# Varying an antibody Fv against DndE

The target is the DNA sulfur modification protein DndE from Pseudomonadota.

Target sequence: MNTTLQTIDSIKLSEKQKQQLVRLKSKTGIENWNVLCRWALCMSLAEDSIPPVEEIPSDSNVEMSWKVFAGEYADVYLAVLREAYQKQSAHLEGVHFGDFLKLHLNRGISFSLSFPSYKCKGL

Starting Fv: VH: QITLKESGPTLVKPTQTLTLTCTFSGFSKRLLLVVVSWIRQPPGKALEWLASILPENIEIYNPSLKSRLTVTKDTSKNQVVLTMTNMDPVDTATYYCARYHRGAFDYWGQGTLVTVSS VL: DIQMTQSPSSLSTSVGDRVTITCRASQDIDSELAWYQQKPGKAPKLLIYDASTLQSGVASRFSGSGSGTDFTFTISSLQPEDVATYFCQQNYGGPLTFGQGTKLEIK

Folding the sequences together gives this model.
């Protein structure tokens, strides 16, 4: 494993991911893109299996810096991602750390669409 | 190995507030990743989903019970707490906490029977 | 709310028999359905998610099929330890809802 500090600068969604998150916003009442994305990421990282390797375009108008994406717990999310990458990268040849995030985010958005359709209390 | 355990009173009087605690053990460093739900089952009846708490303390409630429920998470104690106000005999049920993952509940606590009686 | 209706409400059959239980949703739920086994005094156990995907560690005699509104749960060859109540759960929309269950007994 490369010992260089693994970082993420920004995250730009695909148009498909954007539309899936719009649907999820309607189902849950969660307004913020970064909250929906963090939740999606958590759903994928909780899965024991490794996400499928695929090309994920960055073709939507939704882009956020890592600080905006990760919010108040940015250091914790980065640490969890680095740990997961260490464990999973041996089975994901040629996948860089930033691409690893994108794979998990993509799978997580799909998992999150299975969540119940109704509004969150106090949101 | 993930395990969940419910704790709290087994007998509650009508109008009182029920507080139940779900304690997690065997979790990896992924404590922020877990979606925890509360589900109840009246004797001989179907399960009823009550509430879920998502990463970063986002709360989602069954609309029919929303005004009576509060769910919170304390990651430092590995606990999720459900509070249900104005208990009534029809609320007598076994209360479970469970992990929600991929559209289903794959880990369940043992359940705790709560009887609401005068 | 999406209502889940199971059929039959109870079933008595012999070891080795094929068991079929159905679950009907009040609206199209795609494949957003799970099946559980619950033994008396115990918490539910997840058997199947996404209508047909077997949970890790679950015996291969259990299977699920269907999409839309009509779903089927099958035990290919009933074993004595399969005595339990079985129920479905939808995760497509509204509050999560569960079927009333099918009580399975051995003759």
């Amino acid at each position: 494993m490369n010992t260089t500090l693994q970082t993420i600068d920004s995250i730009k969604l695909s148009e498909k991911q954007k539309q899936q998150l719009v649907r999820l916003k309607s189902k849950t009442g969660i307004e913020n893109w970064n909250v929906l994305c963090r939740w999606a990421l958590c759903m994928s990282l909780a899965e024991d299996s490794i996400p499928p390797v695929e090309e994920i375009p960055s073709d939507s108008n939704v882009e956020m810096s890592w600080k905006v994406f990760a919010g108040e717990y940015a250091d914790v999310y980065l640490a969890v991602l680095r740990e997961a990458y260490q464990k999973q990268s041996a089975h994901l040849e040629g996948v860089h750390f930033g691409d690893f995030l994108k794979l998990h985010l993509n799978r997580g958005i799909s998992f999150s669409l299975s969540f119940p359709s109704y509004k969150c209390k106090g949101l | 190995q993930i395990t969940l355990k419910e704790s709290g009173p087994t007998l509650v009087k009508p109008t009182q507030t029920l507080t139940l605690t779900c304690t997690f053990s065997g979790f990896s460093k992924r404590l922020l990743l877990v979606v925890v739900s509360w589900i109840r089952q009246p004797p001989g009846k179907a399960l009823e989903w009550l509430a879920s708490i998502l990463p970063e303390n986002i709360e989602i409630y069954n609309p029919s019970l929303k005004s009576r429920l509060t769910v919170t998470k304390d990651t430092s104690k590995n606990q999720v707490v459900l509070t249900m106000t104005n208990m009534d005999p029809v609320d007598t049920a076994t209360y479970y906490c469970a992990r929600y993952h991929r559209g289903a509940f794959d880990y369940w606590g043992q359940g705790t029977l709560v009887t609401v009686s005068s | 709310d999406i209502q889940m209706t199971q059929s039959p409400s109870s079933l008595s059959t012999s070891v080795g028999d094929r068991v079929t239980i159905t679950c009907r949703a009040s609206q199209d739920i795609d494949s957003e359905l799970a099946w559980y086994q619950q033994k008396p005094g115990k918490a539910p156990k997840l058997l199947i998610y996404d209508a047909s995907t077997l949970q890790s560690g679950v015996a291969s005699r259990f299977s699920g099929s269907g999409s839309g509104t009509d779903f089927t749960f099958t035990i290919s060859s009933l074993q004595p330890e399969d005595v339990a109540t079985y129920f479905c759960q939808q995760n497509y929309g509204g509050p999560l809802t569960f079927g009333q269950g099918t009580k399975l007994e051995i003759k």

All structures and effects on binding described here come from computation, not from experiment.

## Design 1: H:Glu56

The first replacement is glutamate 56 to tyrosine, in CDR-H2. (Each chain is numbered sequentially; H: and L: mark the antibody's heavy and light chains, and target residues carry no prefix.) The starting Fv is the running best, but it cannot be placed reliably on DndE, so the partners of H:Glu56 are unknown.

Exchanging the acid for an aromatic ring is predicted to be damaging. The new complex is also uncertain and offers no explanation.

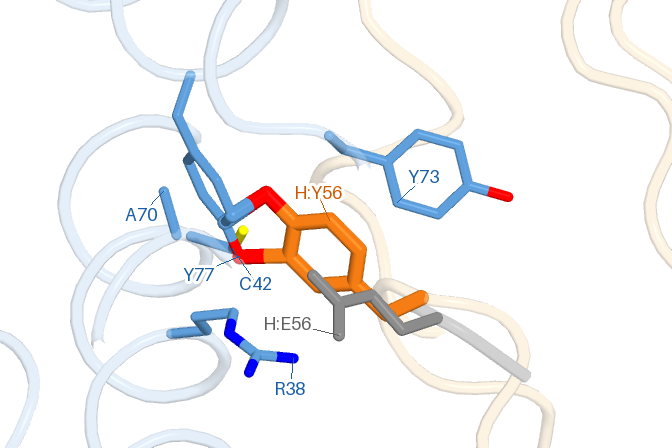
Glutamate 56 to tyrosine in the heavy chain, with the old side chain gray, the new one orange, and target residues including Arg38, Tyr73 and Tyr77 blue. Throughout, dashed lines are the polar contacts of just the one model drawn; only those that persist from model to model count as bonds in the text.

## Design 2: H:Tyr100

Changing tyrosine 100 to arginine puts a flexible cation in CDR-H3, in place of a ring whose contacts are unresolved. The design is inferior to the start by the score, and it has no dependable pose to interpret.

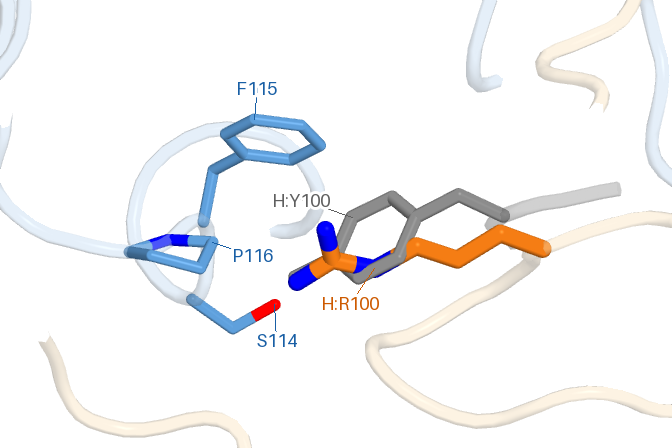
Heavy-chain tyrosine 100 to arginine, with target Ser114, Phe115 and Pro116.

## Design 3: L:Pro95

In CDR-L3, proline 95 to phenylalanine removes a backbone constraint and adds bulk where no contacts are established. This variant is expected to be a weaker binder than the start. Proline may help shape the loop, though the placement remains too doubtful to tell.

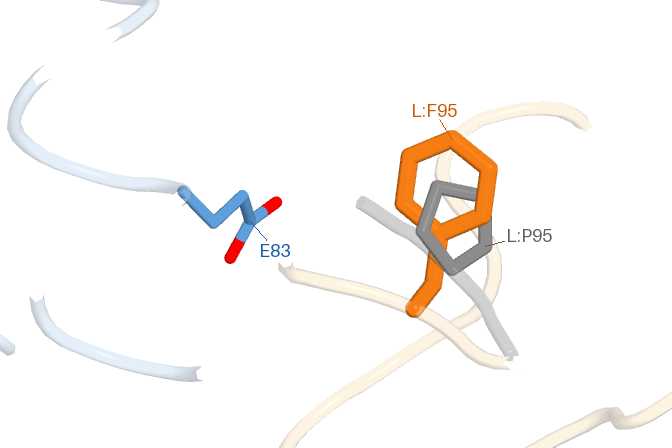
Light-chain proline 95 to phenylalanine, with the old binder laid onto the new pose and target Glu83 drawn.

## Design 4: H:Leu33 and H:Glu56

Leucine 33 to tryptophan enlarges a CDR-H1 side chain, while glutamate 56 to glutamine removes a charge from CDR-H2. Neither original residue has known partners. Together they are predicted to diminish binding. The pose stays unresolved, and neither replacement can be blamed alone.

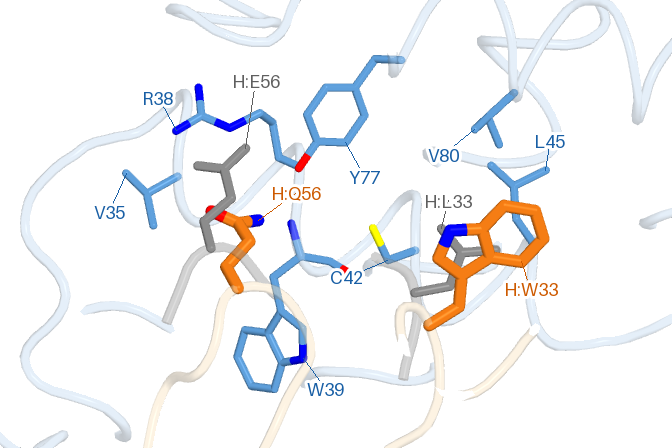
Heavy-chain leucine 33 to tryptophan and glutamate 56 to glutamine, with target residues including Arg38, Trp39, Cys42 and Leu45.

## Design 5: H:Leu33 and L:Gly94

Again working from the unplaced start, this design combines leucine 33 to tyrosine in CDR-H1 with glycine 94 to proline in CDR-L3. By the score, it is inferior. An oversized ring or a stiffened loop could be responsible, but there are no trustworthy contacts to distinguish them.

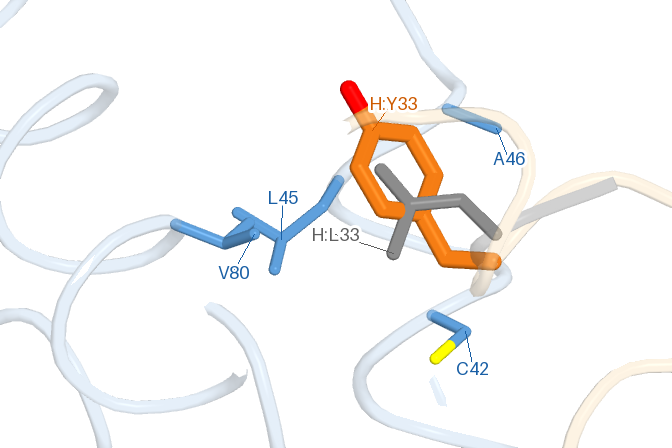
Heavy-chain leucine 33 to tyrosine, with target Cys42, Leu45, Ala46 and Val80.

## Design 6: H:Glu56

Glutamate 56 to leucine makes this CDR-H2 position, its partners still undefined, purely hydrophobic. The prediction is for weaker binding, again without a settled pose. Since tyrosine and leucine each fare worse as single replacements, the carboxylate itself may be useful.

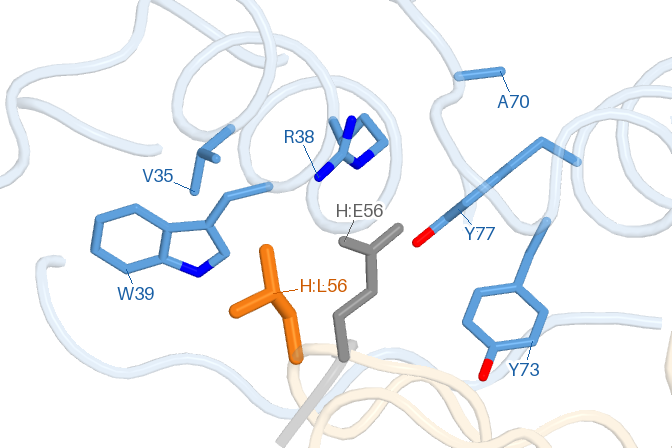
Heavy-chain glutamate 56 to leucine, with target residues including Val35, Arg38, Trp39 and Tyr77.

## Design 7: H:Leu32 and L:Leu96

Two leucines of unknown contacts change: leucine 32 to glycine in CDR-H1 and leucine 96 to isoleucine in CDR-L3. The pair is predicted to be damaging, for reasons the uncertain model does not reveal. The start remains the running best.

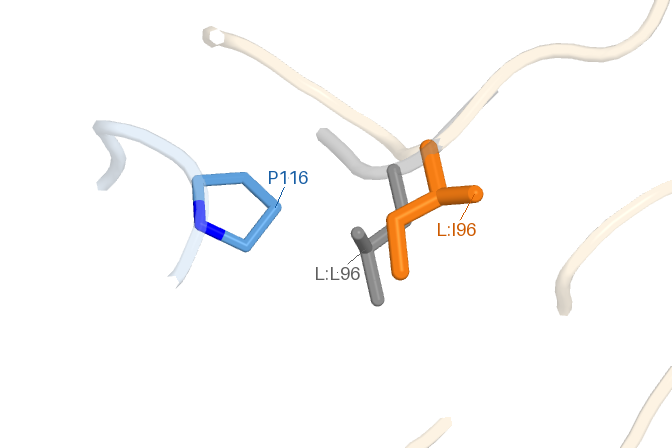
Light-chain leucine 96 to isoleucine, with target Pro116.

## Design 8: H:Leu32

Leucine 32 to isoleucine keeps the size of this CDR-H1 side chain but moves its branch nearer the backbone. The leucine has no assignable contacts.

The replacement is predicted to be advantageous, and this design becomes the running best. The Fv now takes a well-defined pose, with H:Ile32 against target Val76. A β-branched side chain may restrain the loop or fit this hydrophobic helix surface more closely.

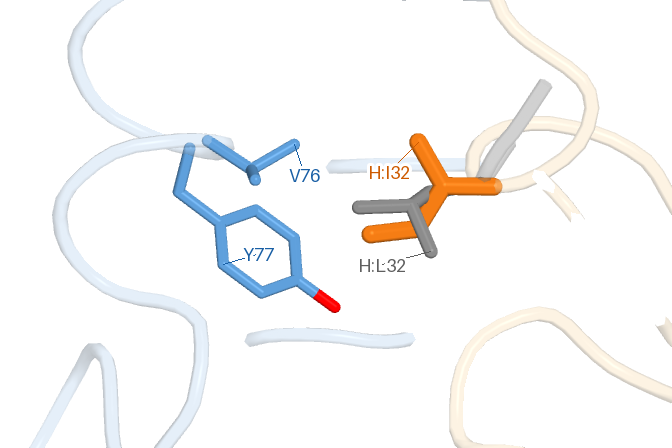
Heavy-chain leucine 32 to isoleucine, with target Val76 and Tyr77.

## Design 9: H:Leu54

In the running best, H:Leu54 of CDR-H2 rests against target Trp39 and Phe115. Changing leucine 54 to phenylalanine is predicted to be tolerated, with no clear gain, and is not carried forward.

The ring keeps Trp39 but loses Phe115. H:Arg30 also parts from target Val80, and H:Pro55 from Trp39. These losses do not explain the level outcome.

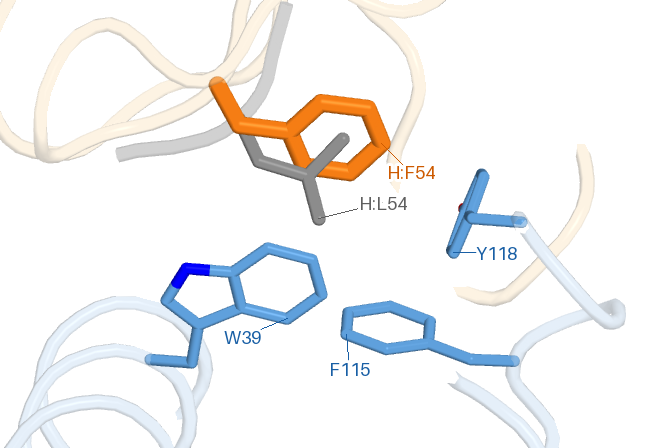
Heavy-chain leucine 54 to phenylalanine, with target Trp39, Phe115 and Tyr118.

## Design 10: H:Lys29 and L:Leu96

Lysine 29 to glutamate reverses a charge in CDR-H1, and leucine 96 to tryptophan adds bulk to CDR-L3. Beforehand, H:Lys29 has no consistent partner, while L:Leu96 lies against target Pro116.

A weaker binder is expected, so design 8 stands. The defined pose is lost. Tryptophan may crowd Pro116, or glutamate may be repelled by acidic target residues; the pairing cannot separate these possibilities.

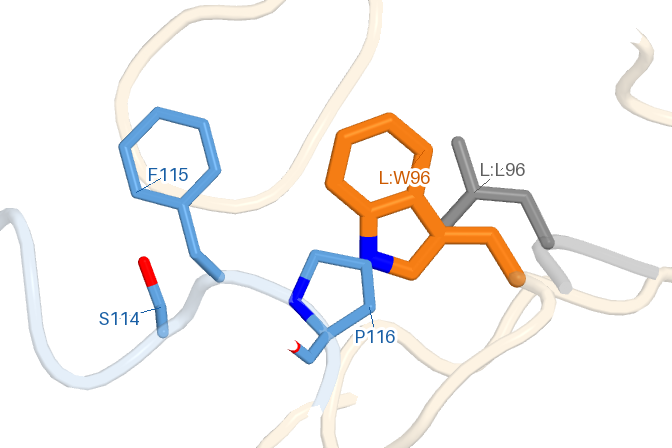
Light-chain leucine 96 to tryptophan, with target Ser114, Phe115 and Pro116.

## Design 11: L:Gly94

Glycine 94 to phenylalanine adds a side chain to a CDR-L3 residue that meets the target through a backbone-to-backbone hydrogen bond with Ser117. It is predicted to boost binding greatly and joins H:Ile32 in the running best.

L:Phe94 retains the hydrogen bond and packs against target Phe115, Pro116 and Tyr118. H:Tyr100 and L:Asn91 also reach Pro116, although heavy-chain contacts with target Val80 and Cys120 disappear. The likely benefit is that phenylalanine buries the rings of this target loop without disturbing the backbone pairing.

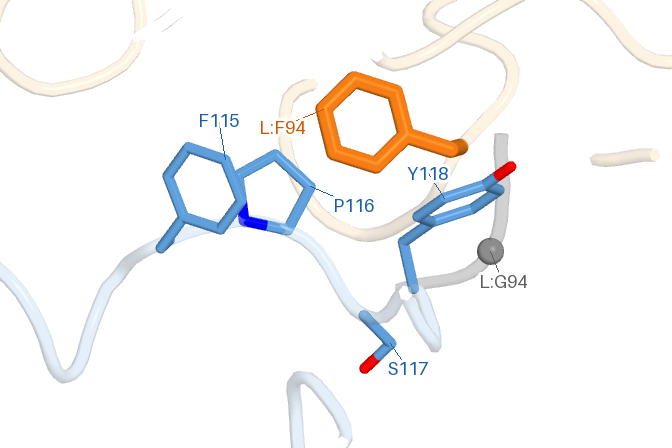
Light-chain glycine 94 to phenylalanine, with target Phe115, Pro116, Ser117 and Tyr118.

## Design 12: H:Leu54

Leucine 54 to methionine places a more flexible hydrophobe where CDR-H2 touches target Trp39 and Phe115. Predicted binding is essentially unchanged, and leucine stays.

Methionine keeps both partners. Elsewhere, gains such as H:Ile58 against target Trp39 accompany losses such as H:Pro55 against the same ring. Taken with design 9, this suggests a position that accepts several hydrophobic shapes.

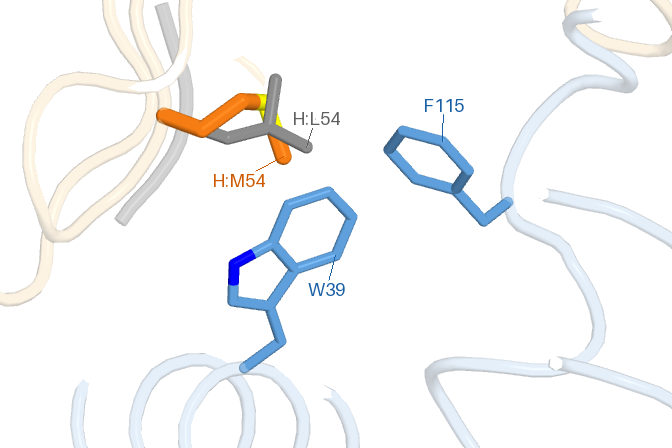
Heavy-chain leucine 54 to methionine, with target Trp39 and Phe115.

## Design 13: H:Arg30 and L:Gly93

This design pairs arginine 30 to proline in CDR-H1 with glycine 93 to aspartate in CDR-L3. H:Arg30 donates a hydrogen bond to the backbone of target Leu45, whereas L:Gly93 only grazes Pro116 and Ser117.

The combination is superior by the score, and both replacements enter the running best. L:Asp93 hydrogen-bonds to Ser117, and H:Pro30 brushes target Val80. H:Leu33, H:Leu54 and H:Glu56 gain packing with Ala46, Tyr118 and Trp39 respectively, while hydrogen bonds to the target backbone at Leu45, Ala46 and Ser114 are lost. The new polar contact or a stiffer CDR-H1 could account for the gain, but neither is tested alone.

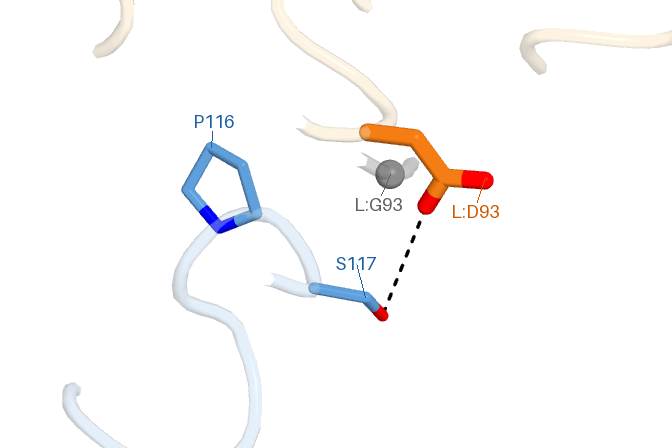
Light-chain glycine 93 to aspartate, with target Pro116 and Ser117.

## Design 14: H:Ile32 and H:Tyr100

Isoleucine 32 to leucine in CDR-H1 accompanies tyrosine 100 to tryptophan in CDR-H3. At this stage H:Ile32 contacts target Tyr77, and H:Tyr100 covers Phe115 and Pro116.

These replacements are predicted to diminish binding and are not kept. The pose shifts: H:Leu32 meets Tyr73, and H:Trp100 adds Met43 to the tyrosine's partners. Despite other new packing, H:Lys29 loses a salt bridge to target Asp48, and H:Leu33 leaves Leu45 and Ala46. Displacement of CDR-H1 plausibly outweighs the gains. Design 8 also favors isoleucine over leucine, but tryptophan may share the responsibility.

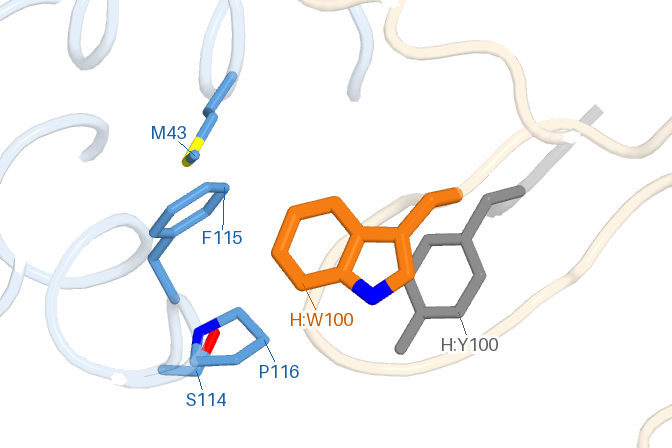
Heavy-chain tyrosine 100 to tryptophan, with target Met43, Ser114, Phe115 and Pro116.

## Design 15: H:Val34 and L:Asp93

Valine 34 to phenylalanine in CDR-H1 is combined with aspartate 93 to arginine in CDR-L3. H:Val34 makes no persistent target contact, and L:Asp93 hydrogen-bonds to Ser117.

The design is expected to be a stronger binder and becomes the running best. H:Phe34 reaches target Ala46, while L:Arg93 lies against Ser117 without the hydrogen bond. H:Pro30, H:Ile32 and H:Val35 gain packing with Val80, Tyr73 and Phe115 respectively; H:Leu33 loses its packing with Val80, as does L:Phe94 with Ser117. The new ring may fill space over the small alanine, although its contribution cannot be separated from that of arginine.

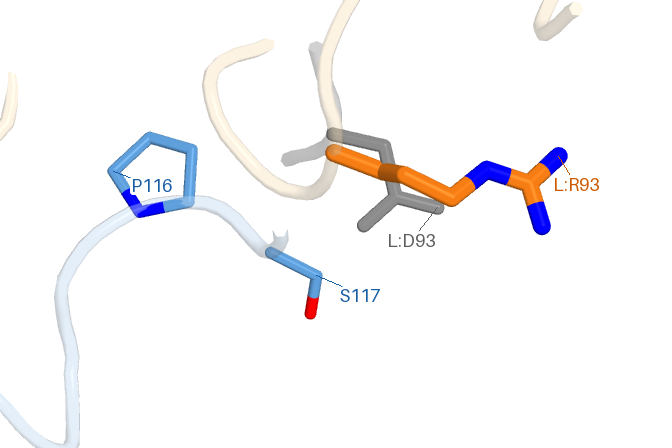
Light-chain aspartate 93 to arginine, with target Pro116 and Ser117.

## The overall best and what DndE favors

Design 15 ranks highest and is far superior to the start by the score. It carries H:Pro30, H:Ile32, H:Phe34, L:Arg93 and L:Phe94, and its interface is modelled with confidence.

Final Fv: VH: QITLKESGPTLVKPTQTLTLTCTFSGFSKPLILFVVSWIRQPPGKALEWLASILPENIEIYNPSLKSRLTVTKDTSKNQVVLTMTNMDPVDTATYYCARYHRGAFDYWGQGTLVTVSS VL: DIQMTQSPSSLSTSVGDRVTITCRASQDIDSELAWYQQKPGKAPKLLIYDASTLQSGVASRFSGSGSGTDFTFTISSLQPEDVATYFCQQNYRFPLTFGQGTKLEIK

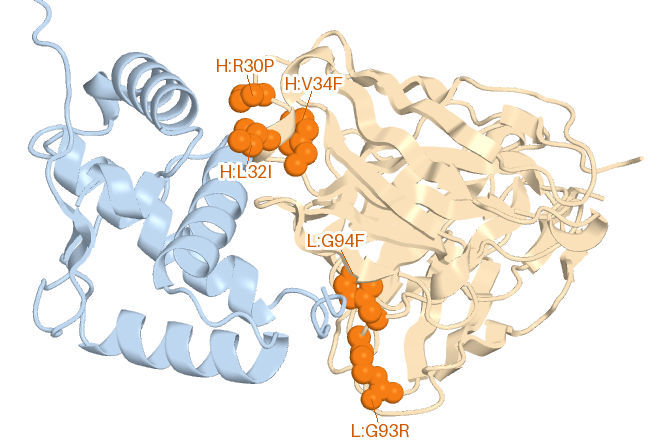
The whole final complex, with DndE pale blue, the Fv pale orange, and side chains that differ from the start as orange spheres.

The predictions most clearly favor two residues tested singly: aromatic L:Phe94 against the target loop from Phe115 to Tyr118, and β-branched H:Ile32 beside target Tyr73 and Tyr77. H:Tyr100 and L:Leu96 add nonpolar cover over Pro116, while L:Tyr92 and L:Phe94 pair with the backbone of Ser117. H:Pro30, H:Phe34 and L:Arg93 are supported only in combination, and light-chain position 93 appears to accept either charge.

Around target Trp39, Cys42 and Ala46, the model places hydrophobic residues, including H:Leu33, H:Pro55, H:Ile58 and H:Leu54, where methionine or phenylalanine serves about equally well. Complementary charges complete the interface: H:Glu56 pairs with target Arg38, H:Lys29 with Asp48, and H:Arg102 with Glu47.

The predictions discourage tyrosine or leucine in place of H:Glu56, arginine in place of H:Tyr100, and phenylalanine in place of L:Pro95, though these comparisons lack reliable poses. Larger aromatics at H:Leu33, H:Tyr100 or L:Leu96, and an acid at H:Lys29, occur only in inferior pairs and warrant caution. Overall, the predictions favor adding hydrophobic contact where there is room while preserving the salt bridges and the backbone pairing with Ser117.